# Tuning a nanobody against a Streptomyces DUF3562 protein

The starting design is a nanobody modelled against the helices and an adjoining loop of its target, a DUF3562 domain-containing protein from Streptomyces.

Starting nanobody: EVQLVESGGGLVQPGRSLTLSCAASGFAVSDLVMGWYRQAPGKQRELVAAIIYLLIGYADSVKGRFTISRDNAKNSIYLQMNSLRPEDTALYYCAAYDDSRGKLYWGQGTQVTVSS

Target: MPEDSRETAAVREVTERLKSTYAGRRTAQEIEAAVGEAYNHLRDRPVRDFVPVLVERRARRILADLAVTLREGQG

Co-folded model of the target and the binder:
């Protein structure tokens, strides 16, 4: 399904908000990867209206799990 | 049975405020994506605001003026609409979205008219 330009812009705003939220804790590359993974997970959803809030929710879980994964790898 | 019942619509003057309410039954509002849509005459229905857990999203046209909130104890969501403009005139719908089933539920709508 072709991407909606409003949807893409809203997901970009999510990305920028997460870069601000996680400044000093995550790199821009990590945040972009988490958003990309979250967005790809929702690619086939027929209802698209809630994609930006669902992307943010999932990306935040990915970023939280990344912190847990790094901590476990050190210990 | 999922039911969504909106209330709080009415006729108001530009610059005034109005609060919409949506009482839900058949599910907990904390479990689904909840949102407000609106449909102006001759236009497509558009998402105005959405809430899931602590995350909130707004349409650009209402940012800074509208606030969505949720009261889990009353199983309800609200839309506080400040600085109302004539272009906010629309039928406002409460919606619930179950992403796991791909199912979107609607209320009957409540009319908001902003006019001098």
């Amino acid at each position: 399904m072709p991407e909606d330009s409003r949807e893409t812009a809203a997901v970009r705003e999510v990305t920028e908000r997460l870069k601000s939220t996680y400044a000093g804790r995550r790199t821009a590359q990590e945040i972009e990867a988490a958003v990309g993974e979250a967005y790809n997970h929702l690619r086939d959803r027929p209802v698209r209206d809630f994609v930006p809030v669902l992307v943010e929710r999932r990306a935040r879980r990915i970023l939280a799990d990344l912190a847990v994964t790094l901590r476990e790898g050190q210990g | 049975e999922v039911q969504l019942v909106e209330s709080g619509g009415g006729l108001v003057q530009p610059g005034r405020s109005l609060t919409l309410s949506c009482a839900a039954s058949g599910f907990a509002v904390s479990d689904l994506v909840m949102g407000w849509y609106r449909q102006a005459p001759g236009k497509q229905r558009e998402l105005v605001a959405a809430i899931i857990y602590l995350l909130i999203g707004y349409a650009d046209s209402v940012k800074g003026r509208f606030t969505i909130s949720r009261d889990n104890a009353k199983n309800s969501i609200y839309l506080q609409m400040n600085s109302l403009r004539p272009e906010d005139t629309a039928l406002y719908y409460c919606a619930a979205y179950d992403d796991s089933r791909g199912k979107l539920y609607w209320g009957q709508g409540t009319q908001v008219t902003v006019s001098s």

Numbering runs sequentially along each chain, not by an antibody scheme. Target loop residue F50 is surrounded by binder V33, Y37, L47, A50, Y97 and L104. CDR2 lies against the target helix bearing V53 and R57, while binder D99 and K63 form salt bridges with target R45 and E13, respectively.

All structures and effects here are computed, not measured, and reflect how a predictive model judges the interface. Each round alters the best design so far, called the parent.

## D99S+L104A

In CDR3, D99 pairs with target R45 and touches target L54, while L104 rests on target F50. What happens when both are shortened?

The modelled interface deteriorates sharply, leaving no reliable pose. Losing the salt bridge, the hydrophobic contact or both could be responsible.

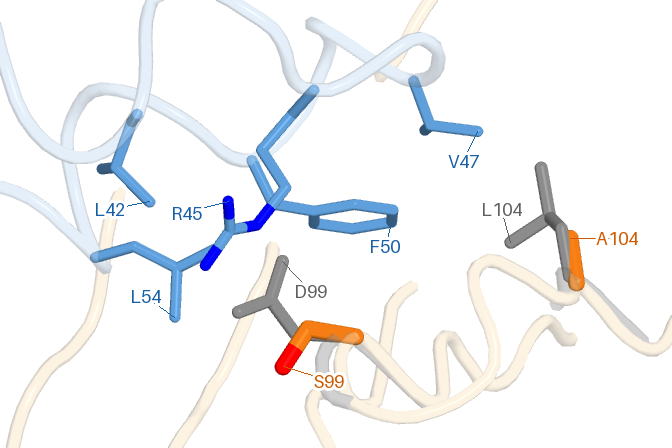
D99S+L104A overlaid on the parent's pose near target R45, F50 and L54, with old side chains gray, new ones orange and target residues blue. These views use one predicted model apiece and draw its polar contacts as dashes; the text follows the consensus of the predictions, so the two can differ.

## D99P

Can proline stand in for the aspartate that pairs with target R45?

Predicted binding is greatly reduced, and the model cannot place the binder with confidence. Proline has no charge to offer the arginine and may also distort CDR3.

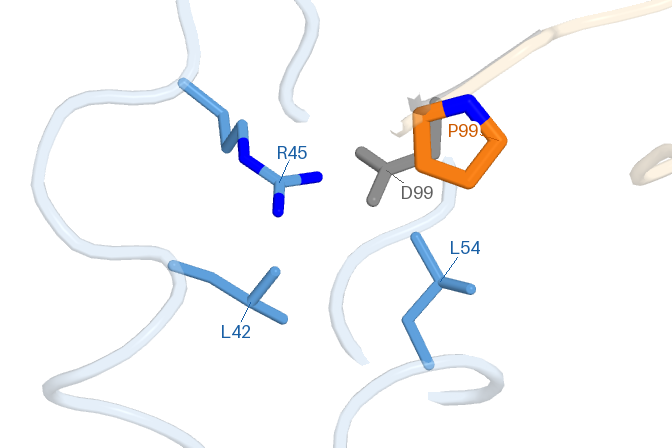
D99P beside target L42, R45 and L54.

## V33I

V33 in CDR1 touches target F50 and L54. What does one more carbon do here?

The change is predicted to be damaging, and the pose becomes uncertain. Isoleucine is also hydrophobic, so limited room is the likely problem.

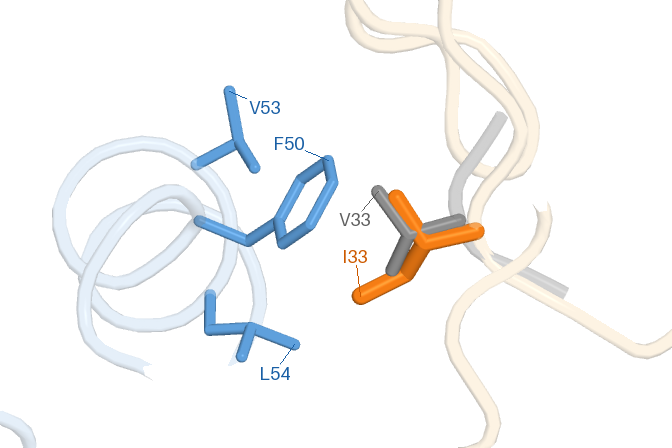
V33I with target F50, V53 and L54.

## G102A

G102 in CDR3 makes no consistent contact with the target. Does adding a methyl group matter?

Predicted binding is essentially unchanged, and the parent stays. A102 reaches target P46, but this contact apparently adds little.

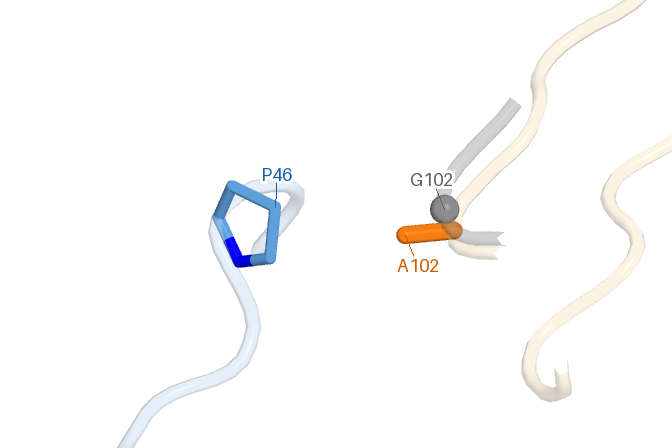
G102A next to target P46.

## G57S

G57 in CDR2 only grazes target V53. How does serine compare?

The modelled interface improves, and G57S is carried forward. S57 has no stable target contact, so contacts do not explain the gain. Replacing a flexible glycine may steady the backbone.

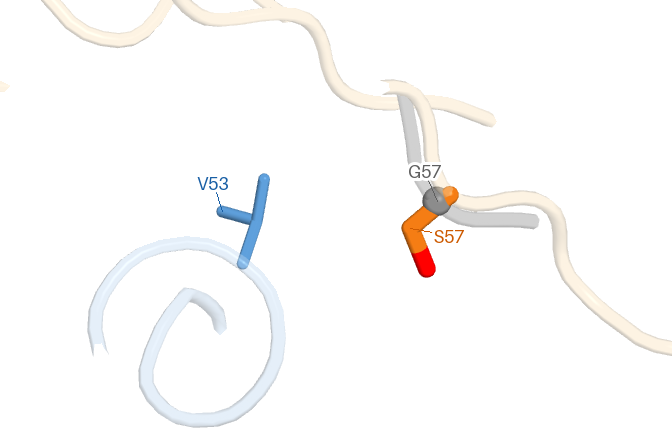
G57S near target V53.

## I52D

I52 in CDR2 lies against target V53 and R57. What follows from putting an acid here?

By the model, this variant is less likely to bind. D52 keeps both neighbours and forms a salt bridge with target R57, which probably fails to repay the cost of burying a charge and losing hydrophobic surface.

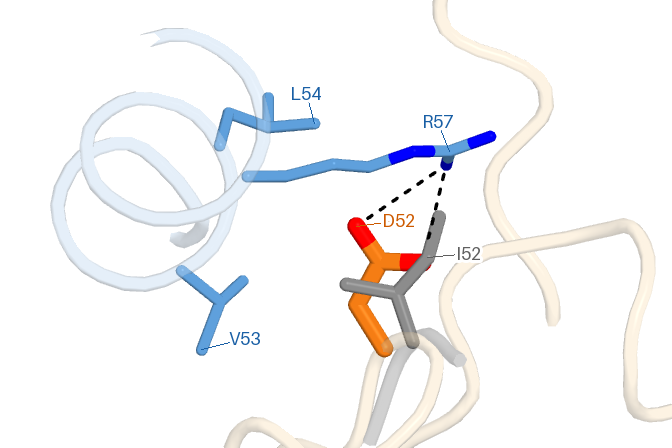
I52D with target V53, L54 and R57.

## I52K

What if the same isoleucine, beside target V53 and R57, becomes lysine?

Predicted binding falls steeply, with no dependable pose. Both charges fare worse than isoleucine, suggesting a hydrophobic site, and lysine may additionally be repelled by target R57.

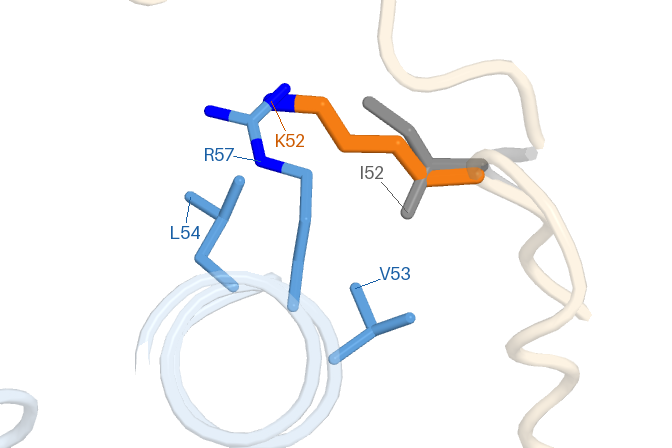
I52K overlaid on the parent's pose, with target V53, L54 and R57.

## L55A

L55 in CDR2 contacts target E56, R57 and R60. What is the effect of trimming it to alanine?

The modelled interface improves greatly, making this the new parent. A55 sits against target V53 and E56, and binder L54 now reaches target R60. The smaller side chain plausibly lets CDR2 settle more comfortably on the helix.

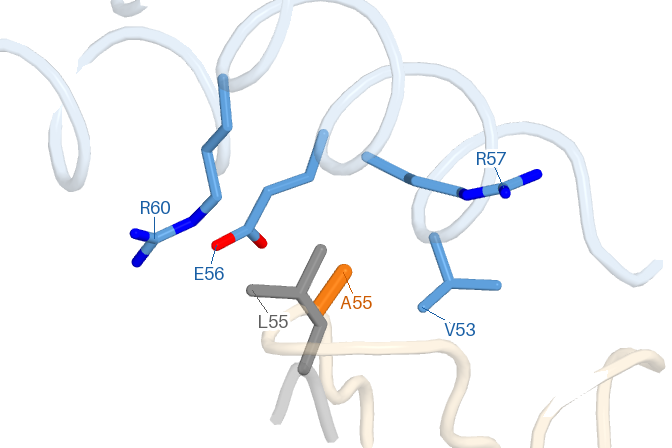
L55A facing target V53, E56, R57 and R60.

## Y97S

Y97 in CDR3 covers target V47 and F50. How does the design respond to a small hydroxyl side chain in its place?

The change is predicted to be severely damaging, and no clear pose emerges. The aromatic ring probably supplies packing against the target loop that serine cannot.

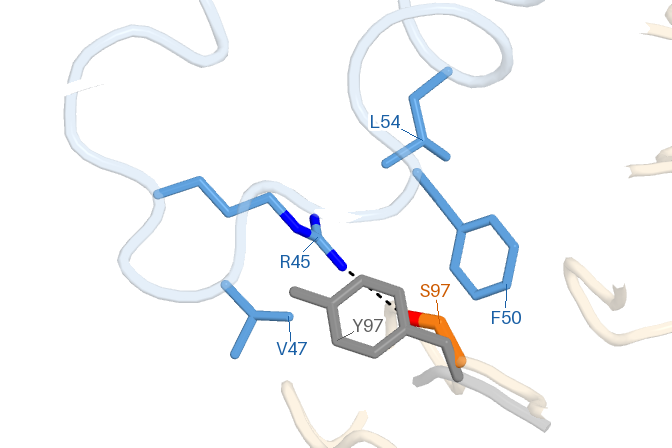
Y97S with target R45, V47, F50 and L54.

## S57Y+L104I

In the parent, S57 just brushes target V53, and L104 touches target F50. What comes of enlarging the first and reshaping the second?

Predicted binding is improved, and both changes enter the parent. Y57 lies on target P52 and V53, I104 contacts target V47 as well as F50, and binder Y53 regains a hydrogen bond to target R57 seen in the starting design. Broader hydrophobic coverage is a likely reason, though neither change can be credited alone.

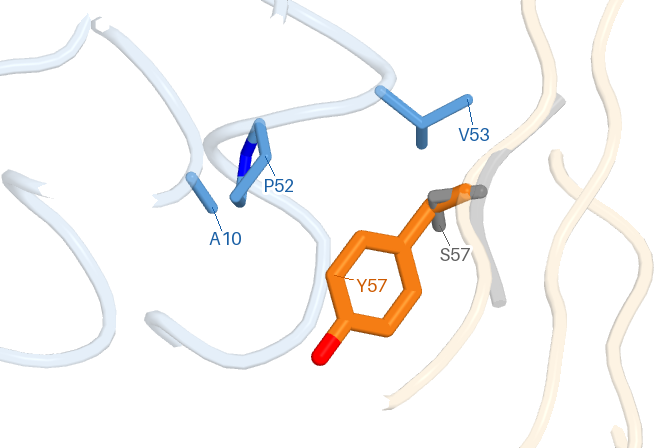
S57Y with target A10, P52 and V53.

## I52D+Y57R

Binder I52 touches target V53 and R57, and binder Y57 touches target P52 and V53. What happens when the two take opposite charges?

The modelled interface deteriorates badly. D52 again forms a salt bridge with target R57, while the new arginine meets target A10 and P52 but not V53. Binder Y53 loses its hydrogen bond to target R57, and A55 its packing there, although binder D60 no longer sits near the like charge of target E13. The charged pair seems a poor substitute for nonpolar packing.

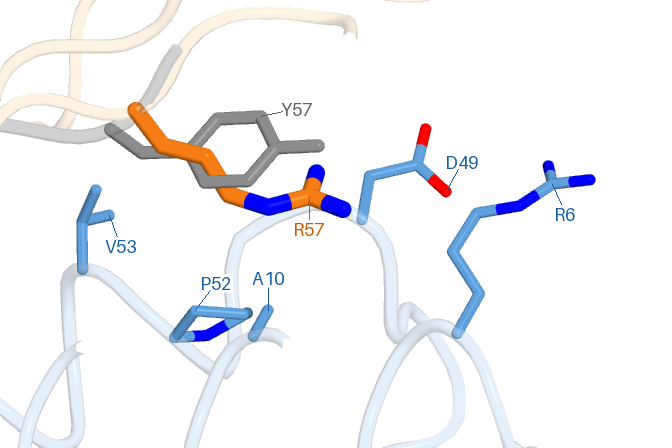
Y57R with target R6, A10, P52 and V53.

## V33Q

How does glutamine fare in place of the valine that touches target F50 and L54?

The model finds this variant far less likely to bind and gives it no convincing pose. Like isoleucine, glutamine may be too large, and it also brings a polar amide to a hydrophobic spot.

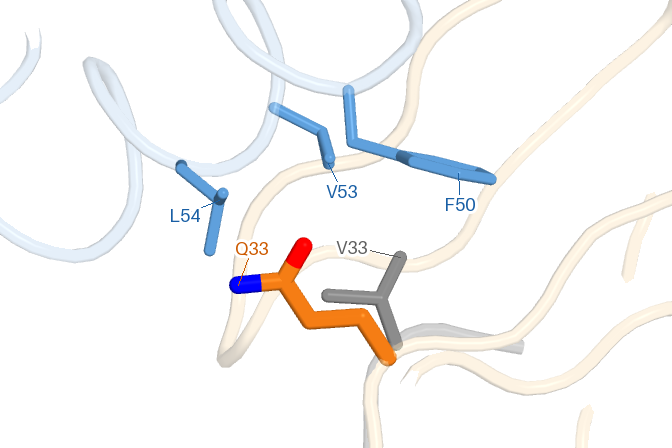
V33Q overlaid on the parent's pose, with target F50, V53 and L54.

## L54F+G102E

Binder L54 in CDR2 leans on target R60, and G102 now skims target V47. What do an aromatic ring and an acid bring?

Predicted binding is reduced. F54 keeps the contact with target R60, E102 meets target P46, and binder A50 reaches target V53. However, binder Y53 loses its hydrogen bond to target R57, A55 its packing on that arginine, and Y57 its contact with target V53. CDR2 appears to shift, and either change could be the cause.

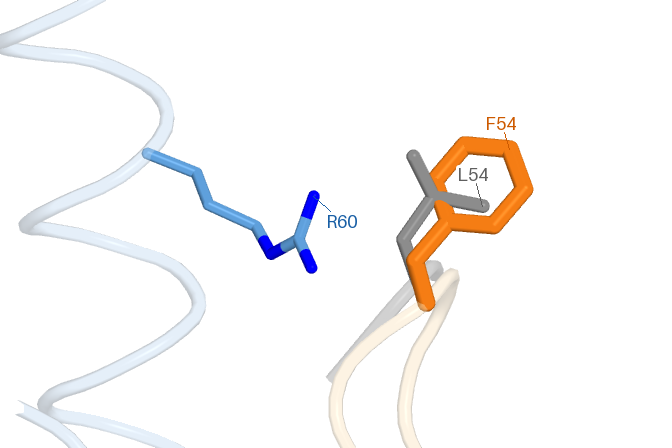
L54F beside target R60.

## A55G+D99E

A55 sits against target V53, E56 and R57, while D99 pairs with target R45 and touches target L54. What results from removing the methyl group and lengthening the acid?

Together they are predicted to be highly damaging, with no trustworthy pose. Glycine may loosen CDR2, or glutamate may misplace the charge. This round cannot separate the two.

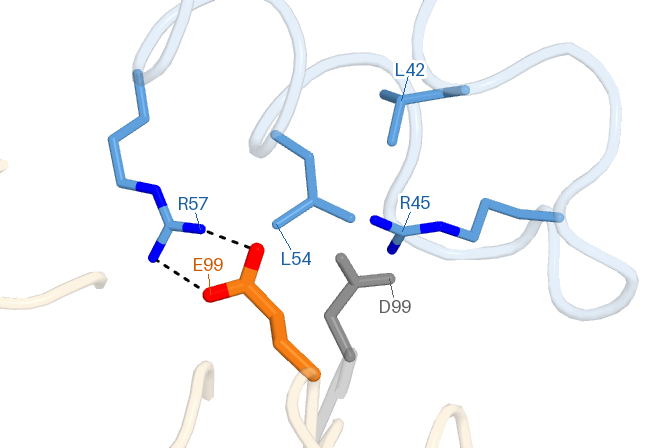
D99E with target L42, R45, L54 and R57.

## L54Q

Binder L54 rests against target R60. Does a polar amide here make a difference?

The change is predicted to be tolerated, with no clear gain, so the parent is kept. Q54 retains the packing and adds a hydrogen bond to target R60, while binder Y53 loses its bond to target R57. These effects may cancel.

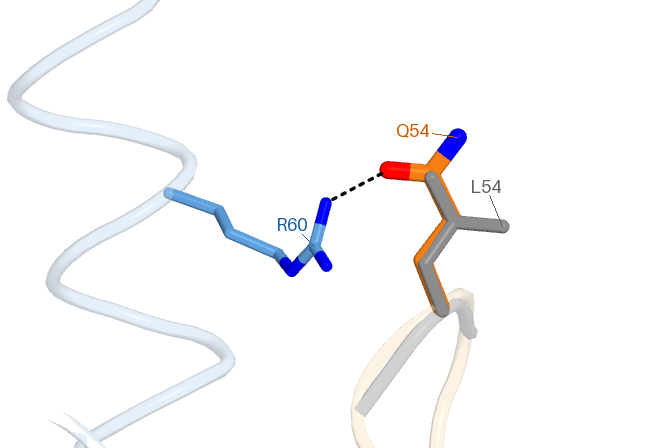
L54Q beside target R60.

## Y57R

Y57 covers target P52 and V53. How does arginine behave here when binder I52 is left intact?

Predicted binding drops sharply, and the binder's placement is uncertain. A flexible, charged side chain probably suits this nonpolar patch poorly.

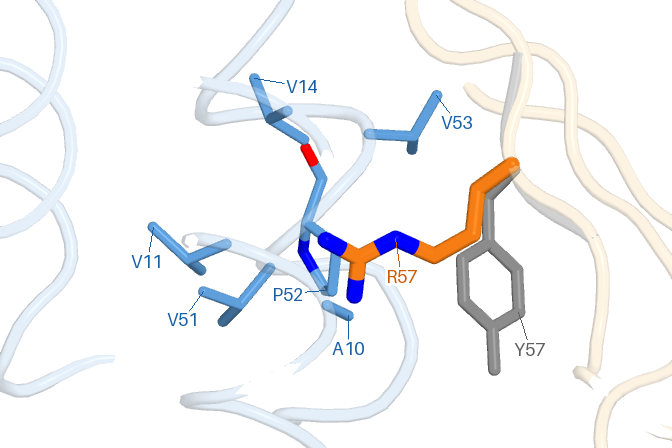
Y57R overlaid on the parent's pose, near target A10, V14, P52 and V53.

## Y57E

What about a negative charge in place of the ring on target P52 and V53?

Here too the modelled interface deteriorates greatly. E57 loses both contacts and lies near target E56, and binder Y53 no longer hydrogen-bonds to target R57. Lost packing and repulsion between the acids are plausible causes.

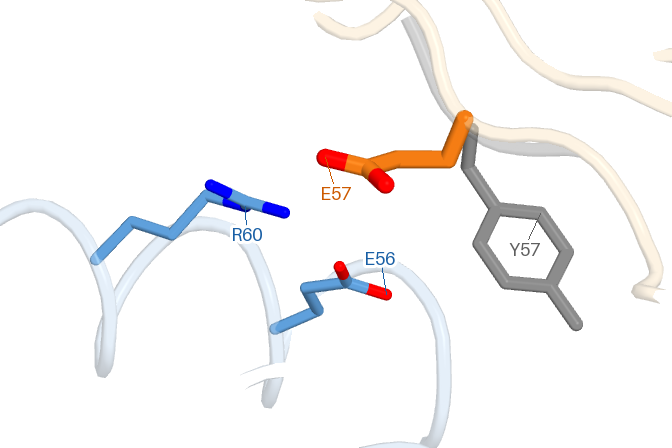
Y57E with target E56 and R60, the parent overlaid on the variant's pose.

## Y57I

Can isoleucine take over from tyrosine on target P52 and V53?

Predicted binding is reduced, though less than with either charge. I57 keeps both contacts, but the hydrogen bond from binder Y53 to target R57 disappears. Hydrophobicity seems to do part of the job, with the broad ring fitting better.

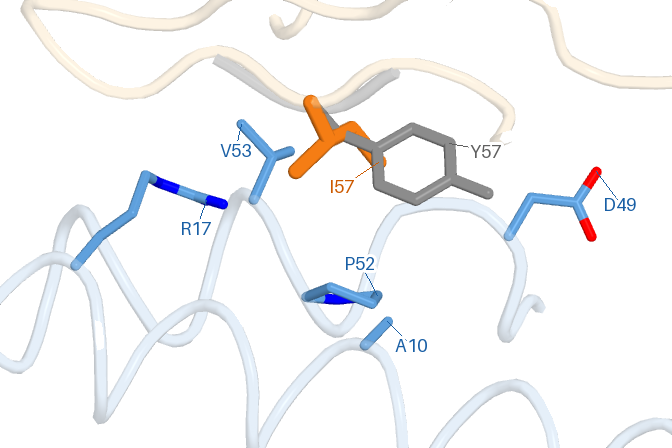
Y57I with target A10, R17, P52 and V53.

## A50Y

Binder A50 in CDR2 touches target F50. What happens when it too carries an aromatic ring?

By the model, binding becomes much less likely, and no pose is well supported. Tyrosine probably crowds the space that target F50 occupies.

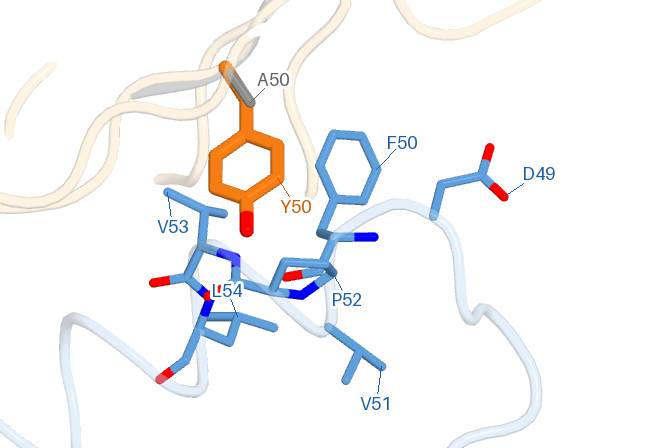
A50Y overlaid on the parent's pose, with target D49, F50 and V53.

## The resulting design and the target's preferences

The best design carries L55A+G57Y+L104I relative to the start. Its interface is modelled with confidence, and its predicted binding is greatly improved.

Final nanobody: EVQLVESGGGLVQPGRSLTLSCAASGFAVSDLVMGWYRQAPGKQRELVAAIIYLAIYYADSVKGRFTISRDNAKNSIYLQMNSLRPEDTALYYCAAYDDSRGKIYWGQGTQVTVSS

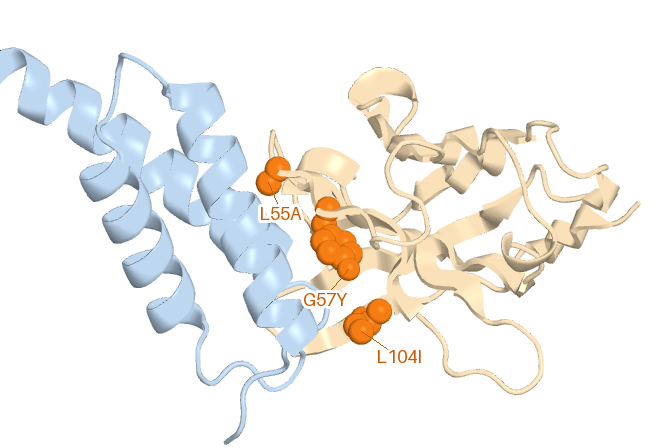
The final complex, with the target pale blue, the binder pale orange and side chains that differ from the start as orange spheres.

The predictions favor a snug hydrophobic pocket around target F50, built from binder V33, Y37, L47, A50, Y97 and I104. They prefer small side chains at binder positions 33 and 50 and the aromatic ring at 97. Beside the pocket, they support keeping D99 opposite target R45, although only its replacement by proline is tested alone.

Along the target helix, the predictions favor a hydrophobic residue at binder position 52, alanine over leucine at 55, and tyrosine at 57 to cover target P52 and V53. Binder positions 54 and 102 have some latitude, accepting glutamine and alanine, respectively.

The model disfavors extra bulk at binder positions 33 and 50 and either charge at 52 or 57. A new salt bridge or hydrogen bond does not by itself improve predicted binding, and must be weighed against the interactions it displaces.